# Nanobody replacements against the succinate dehydrogenase iron-sulfur subunit

The target was the succinate dehydrogenase iron-sulfur subunit from Enterobacteriaceae, possibly a single domain of it.

Target sequence: MGTTRWEKRNIAEAIPIWKEELCTQCNHCVAACPHSAIRAKVVSPEAMEHAPASLHSLDVKSRDMRGQKYVLQVAPEDCTGCNLCVEVCPAKDRQNPEIKAINMMSRP

Starting nanobody, numbered sequentially rather than by an antibody scheme: EVQLVESGGGLVQAGGSLRLFCAASGFTVRNYTIAWLRQAPGKRREWVALIDDDGYLAYADSVKDRFTISRDNAKNTVSLQMNSLKPEDTAIYFCARLGLFNLDLWGQGTQVTVSS

Backbone model:
Amino acid sequence: MGTTRWEKRNIAEAIPIWKEELCTQCNHCVAACPHSAIRAKVVSPEAMEHAPASLHSLDVKSRDMRGQKYVLQVAPEDCTGCNLCVEVCPAKDRQNPEIKAINMMSRP
Amino acid sequence: EVQLVESGGGLVQAGGSLRLFCAASGFTVRNYTIAWLRQAPGKRREWVALIDDDGYLAYADSVKDRFTISRDNAKNTVSLQMNSLKPEDTAIYFCARLGLFNLDLWGQGTQVTVSS
């Protein structure tokens, strides 16, 4: 039975992967994403206990949200692979500036 | 009350220049990332430029070297200098403030029309 194979042709082979240890929580990537595939969320530490172990988080830097966790989520089905999020990211590794807090990587 | 108000739009011939202004009230622009976005008829809204609280600047490839974003802290404004305008730059231009999660405050927009 033929199905919706045409929909799979729009899914990017490389998507942005968040390297949280470099992230400054500036949200430039959220602002620039044309498909809203990247979203920042603030969650309680209690809510993080119910999240998958693979979900990475940071302590929120904003004083207004002290004690909360910052999570950057990518919806791979919405991503076209345009690289804008990487372009606008100011957070680079000091020793290898090609590595940023967000990088395009092959889908796991 | 917090708000953003855009101004400076209008009709200009291709190759011309125009300067847009984004005036903020109720908050200090210096403490936030401010972005310009635009929407042409029938198209998705697209990001154009941003300036963050550290002074980091970024531009969409389509406007690089033609547009310049700047901030005037004394007037609490952000501006967009647009040079070498093309008909494809025709759109409603919005300024927006980047909050903790998303763009959380938007102006009403200002129309830019570039005639050939």

All structures and binding effects described here came from computation, and none was measured.

## The CDR3 leucines and CDR1

The first candidate carried L103V, replacing a CDR3 leucine that rested against the target's Ala31. Predicted binding was greatly reduced, and the nanobody could no longer be placed reliably on the target. Valine is shorter than leucine and may have failed to reach the small methyl group of that alanine.

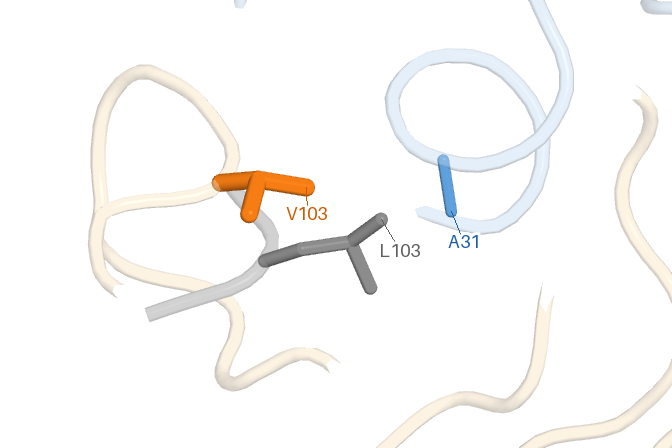
L103V is shown beside target Ala31, with the old side chain in gray, the new one in orange and the target in blue. These views use one predicted model apiece and draw its polar contacts as dashes; the description keeps to bonds found in a majority of the models.

L98S replaced another CDR3 leucine, which lay across the target's Asn27, His28 and Ala31. The modelled interaction got much weaker. No dependable binding geometry emerged, but a small, polar serine would probably leave bare the surface that leucine had covered.

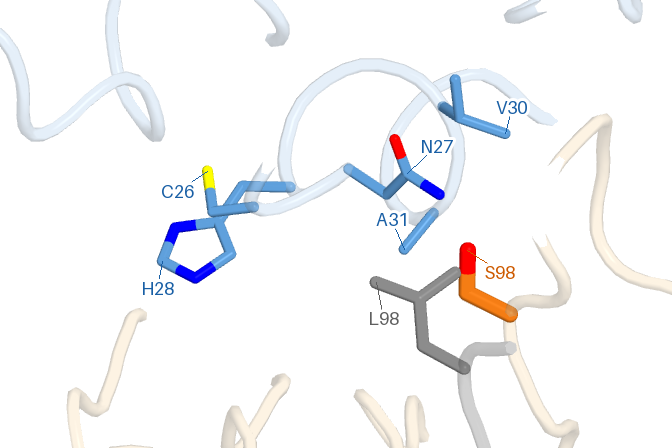
L98S is shown with target Cys26, Asn27, His28, Val30 and Ala31.

T33P and L103F were tried together. The binder's Thr33, in CDR1, only grazed target His28, while its Leu103 touched target Ala31. This candidate was expected to be a far weaker binder, and its placement was uncertain. Proline removes a backbone NH and could have distorted the end of CDR1, though the pairing left the responsibility unresolved.

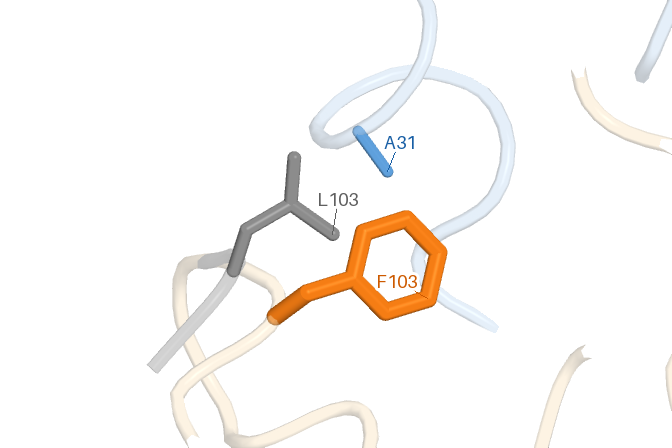
The L103F replacement from this pair is shown beside target Ala31.

## CDR2 and CDR1 around target His28

Y56S, again made from the starting design, replaced a CDR2 tyrosine. That residue lay against the target's His28, Val88 and Pro90 and hydrogen-bonded to the backbone of its Glu87. Predicted binding fell sharply, leaving no trustworthy model of the complex. Serine kept a hydroxyl, but presumably held it too close to the binder's backbone to do the same job.

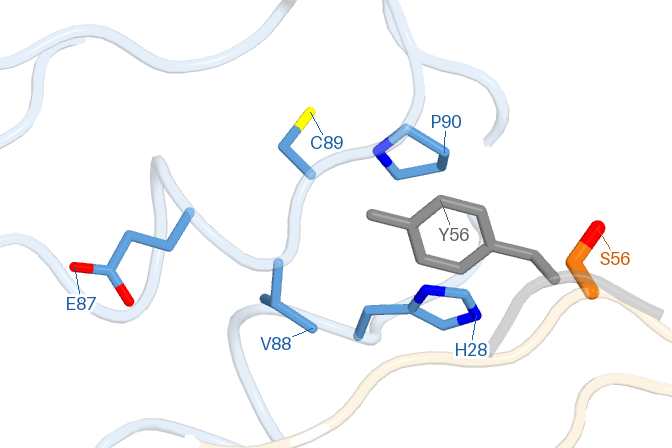
Y56S is shown with target His28 and the stretch from Glu87 to Pro90.

Y56N put an amide in place of the same ring, which bridged target His28 and the region around target Val88. It was expected to hurt badly, and the new contacts could not be established. Asparagine can form hydrogen bonds, but probably offered too little surface to the nonpolar valine and proline.

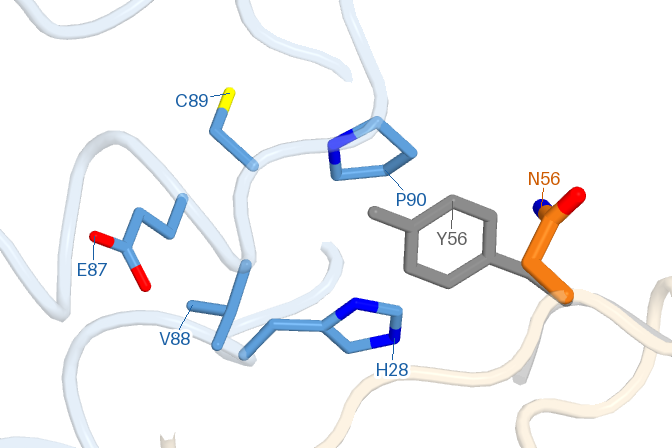
Y56N is shown facing target His28, Glu87, Val88 and Pro90.

T33W exchanged the binder's threonine at the edge of target His28 for tryptophan. The modelled interaction became far weaker, with no settled arrangement of the two proteins. The threonine's light contact need not have meant spare room, and the bulky indole may have crowded its neighbours.

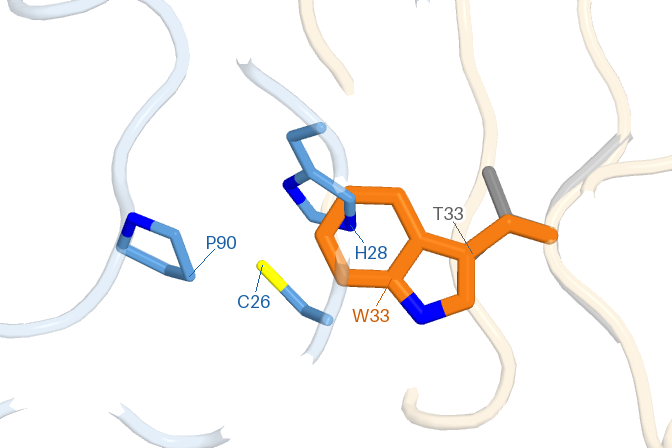
T33W is laid onto the earlier design's pose, near target Cys26, His28 and Pro90.

Y56Q replaced the binder's tyrosine, with its contacts to target His28, Glu87, Val88 and Pro90, by a longer amide. Predicted binding was greatly reduced, and the complex was poorly defined. Taken with serine and asparagine, this suggested that a polar group could not stand in for a broad, rigid ring tipped with a hydroxyl.

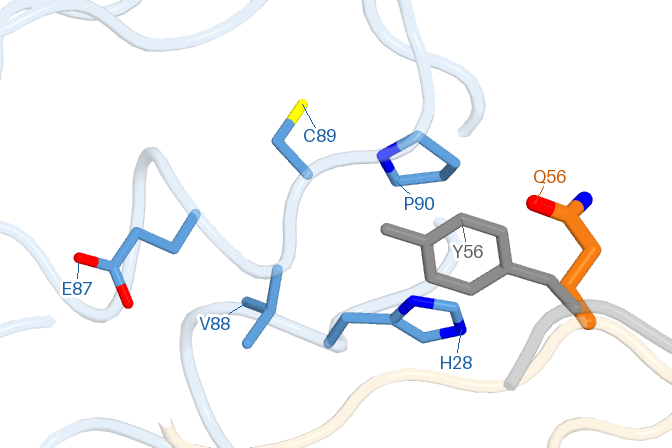
Y56Q is shown among target His28, Glu87, Val88, Cys89 and Pro90.

## The tip and base of CDR3

F101T replaced the CDR3 phenylalanine that leaned on Lys41 and Val42, in a strand of the target. Predicted binding was greatly improved, and this candidate became the best design so far. The new Thr101 sat against target Ala40 and Lys41, and the backbone of binder Gly99 gained a hydrogen bond to target Asn27. The smaller side chain may have let the loop settle into a better fit. All later candidates kept F101T.

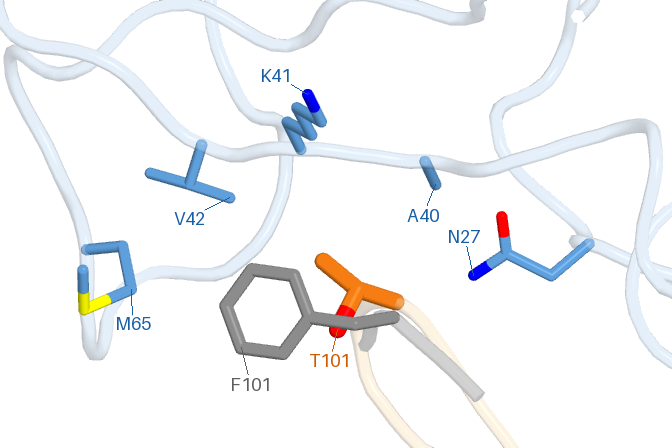
F101T is shown with target Asn27, Ala40, Lys41, Val42 and Met65.

L98Y put tyrosine where the binder's leucine met target Asn27, His28 and Ala31. The result was expected to bind much more weakly than the best design so far, and no reliable placement was found. Since serine had also fared poorly here, the site seemed to suit a nonpolar side chain of moderate size.

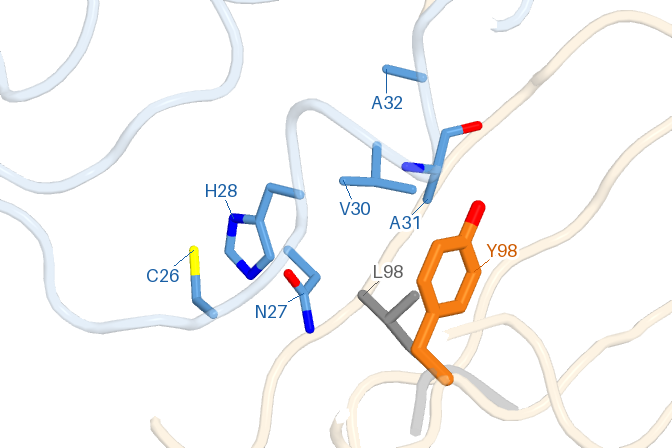
L98Y is overlaid on the earlier design's pose, with target residues including Asn27, His28, Ala31 and Ala32.

## The binder residues lining target His28

T33N changed the CDR1 threonine that brushed target His28 to asparagine. The modelled interaction got much weaker, and the binding geometry became uncertain. So slight a contact did not explain so large a loss. With tryptophan and the proline-containing pair also disfavored, threonine may have mattered for the binder's own local shape.

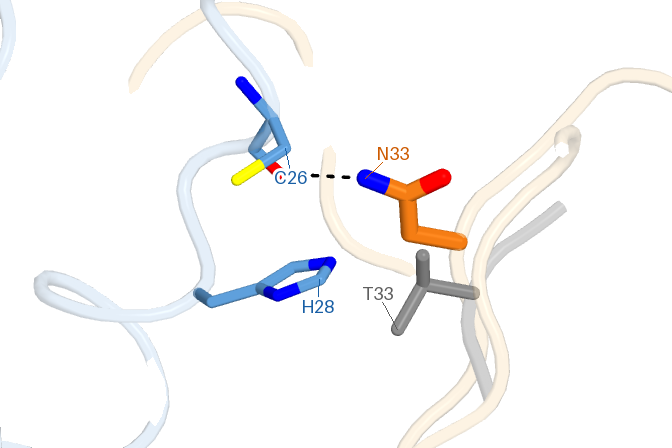
T33N is shown near target Cys26 and His28.

L50Y replaced a CDR2 leucine in contact with target His28. This was expected to hurt considerably, and the model gave no dependable contacts. A tyrosine was possibly too large to fit beside a histidine already surrounded by binder side chains.

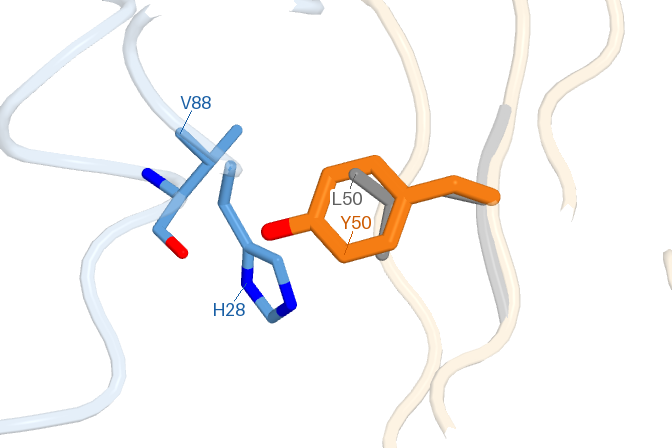
L50Y is placed on the earlier design's pose, next to target His28 and Val88.

D52L replaced the CDR2 aspartate that both touched and hydrogen-bonded to target His28. Predicted binding dropped steeply, with no clear docking arrangement. Leucine has a similar branched shape but no side-chain oxygen, so the histidine would probably have lost an important polar partner.

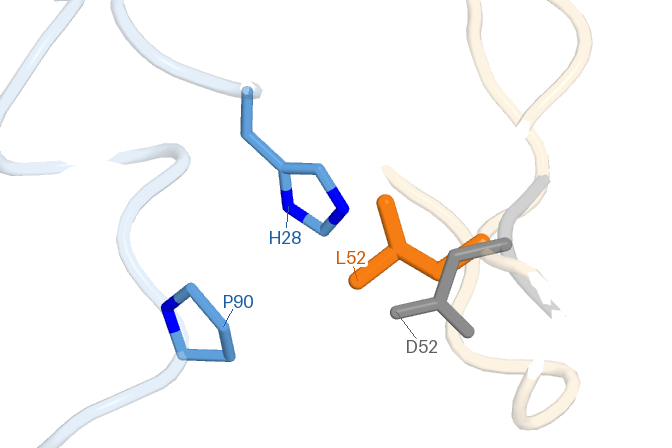
D52L is superimposed on the earlier design's pose, with target His28 and Pro90.

L50I and L103I together converted two binder leucines, touching target His28 and Ala31 respectively, to isoleucine. The candidate was expected to be a weaker binder and was not kept. Both contacts survived, and binder Ile50 also reached target Val88. Elsewhere, binder Asn102 gained a contact with target Val30, while binder Leu100 lost its contact with target Met65. These shifts did not clearly explain the result. Branching nearer the backbone may have altered the fit, but neither replacement was tested alone.

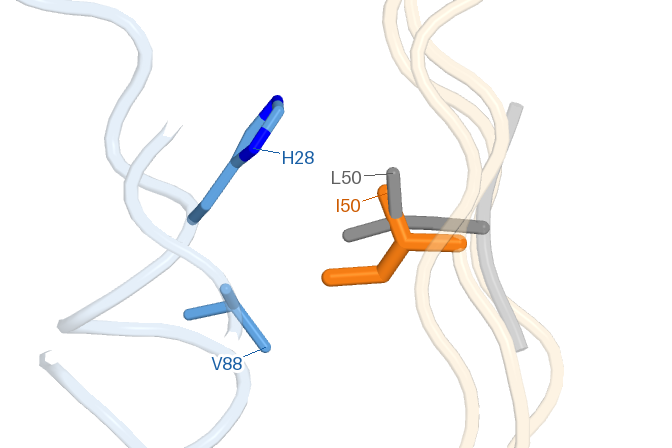
The L50I replacement from this pair is shown with target His28 and Val88.

## CDR3 along target Asn27 and Ala31

L100I and L103F were combined on the F101T design. There, binder Leu100 touched target Val42 and Met65 and hydrogen-bonded through its backbone to target Asn27, while binder Leu103 met target Ala31. The modelled interaction got stronger, and both replacements were carried forward in the new best design so far.

The binder's Ile100 kept the backbone bond and now lay against target Ser62, and its Phe103 covered target Ala31. Binder Asn102 gained a contact with target Val30, while binder Leu98 lost one with target His28. The loop may have found a better overall seat, though the gain could not be assigned to either replacement. Because phenylalanine was accommodated here, T33P became the likelier cause of the earlier loss with L103F, although the backgrounds differed.

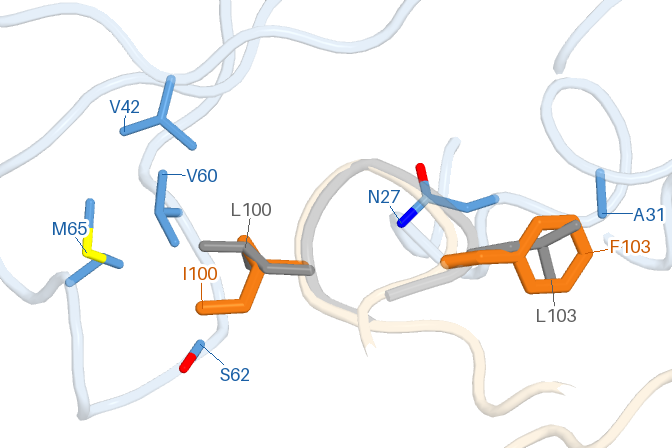
L100I and L103F are shown with target Asn27, Ala31, Val42, Val60, Ser62 and Met65.

L98K and I100G changed the binder's leucine against target Asn27 and Ala31 and its isoleucine against target Ser62, whose backbone also bonded to that asparagine. Predicted binding was reduced by a large margin, and the complex could not be modelled with confidence. Lysine may have brought a charge into a sheltered spot, and glycine may have loosened the loop. Either or both could have been responsible.

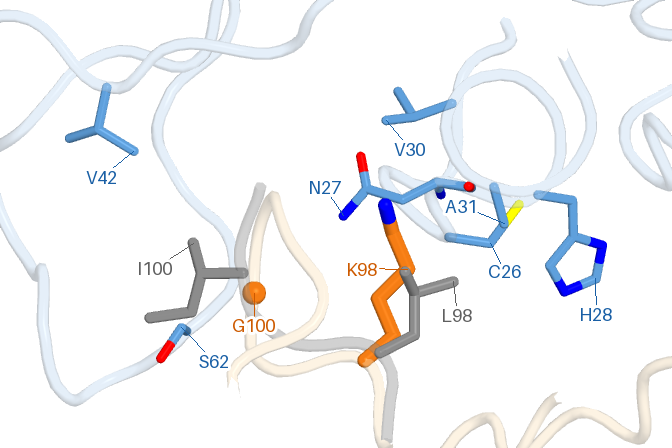
L98K and I100G are laid onto the earlier design's pose, with target residues including Asn27, Ala31, Val42 and Ser62.

G99L and N102I replaced the binder's glycine, whose backbone bonded to target Asn27, and its asparagine, which touched target Val30. The pair was expected to hurt severely and yielded no credible placement. Glycine allows backbone angles that leucine does not, so the loop may have lost its shape, but the isoleucine could also have contributed.

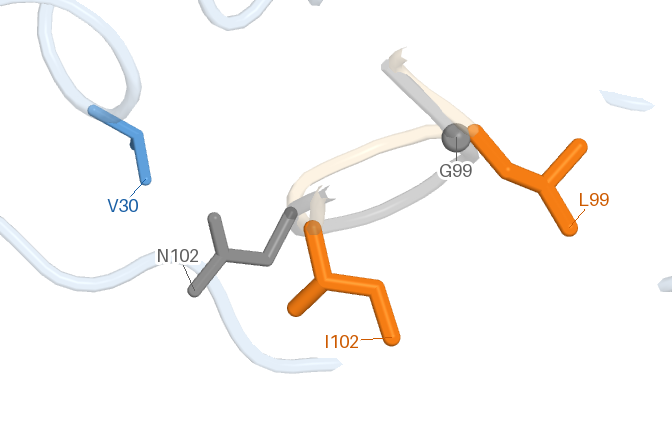
G99L and N102I are overlaid on the earlier design's pose, beside target Val30.

L98V and I100Q replaced the binder side chains that met target Asn27 and Ala31, and target Ser62, respectively. The modelled interaction got weaker, and the pair was not kept. Binder Val98 only skimmed target Cys26, Asn27 and Ala31. Binder Gln100 retained the backbone bond to target Asn27, hydrogen-bonded to target Ser62 and touched target Met65, but binder Asn102 lost target Val30. Looser packing may have outweighed the new hydrogen bond, though the two replacements were not separated.

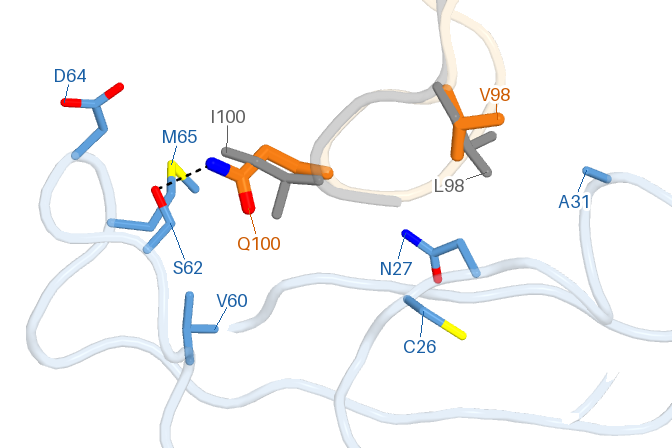
L98V and I100Q are shown with target residues including Cys26, Asn27, Ala31, Ser62 and Met65.

## The interface as a whole

The best design overall carried L100I, F101T and L103F, all in CDR3, and was expected to be a much stronger binder than the starting nanobody. Its interface was predicted with confidence.

Final sequence: EVQLVESGGGLVQAGGSLRLFCAASGFTVRNYTIAWLRQAPGKRREWVALIDDDGYLAYADSVKDRFTISRDNAKNTVSLQMNSLKPEDTAIYFCARLGITNFDLWGQGTQVTVSS

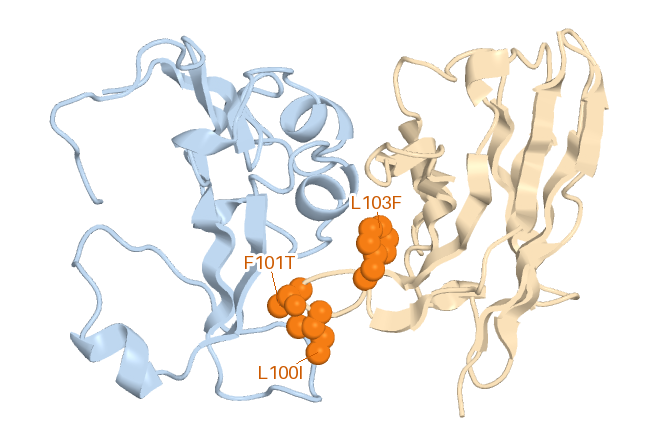
The final complex is shown with the target in pale blue, the binder in pale orange, and the L100I, F101T and L103F side chains as orange spheres.

The predictions favored a binder that surrounded target His28 and covered the nearby nonpolar surface of target Ala31, Val88 and Pro90. In CDR2, that meant leucine at position 50, a hydrogen-bonding aspartate at 52 and tyrosine at 56. The binder's Trp47 lay against target Ala31, Ala32, Leu84 and Val88, and its Ala58 also touched that valine, though neither was varied.

In CDR3, the predictions favored a medium-sized, nonpolar leucine at 98 and a loop whose backbone at Gly99 and Ile100 could bond to target Asn27. Threonine in place of phenylalanine at 101 was the only gain traced to a single replacement. Isoleucine at 100 and phenylalanine at 103 were favored as a pair, with binder Asn102 resting on target Val30.

The binder changes to avoid, by these predictions, were smaller polar residues at 56, tyrosine at 50 or 98, serine at 98, leucine at 52 and valine at 103. Thr33 was best left alone despite its slight contact, and every pair that altered Leu98 or Gly99 reduced predicted binding.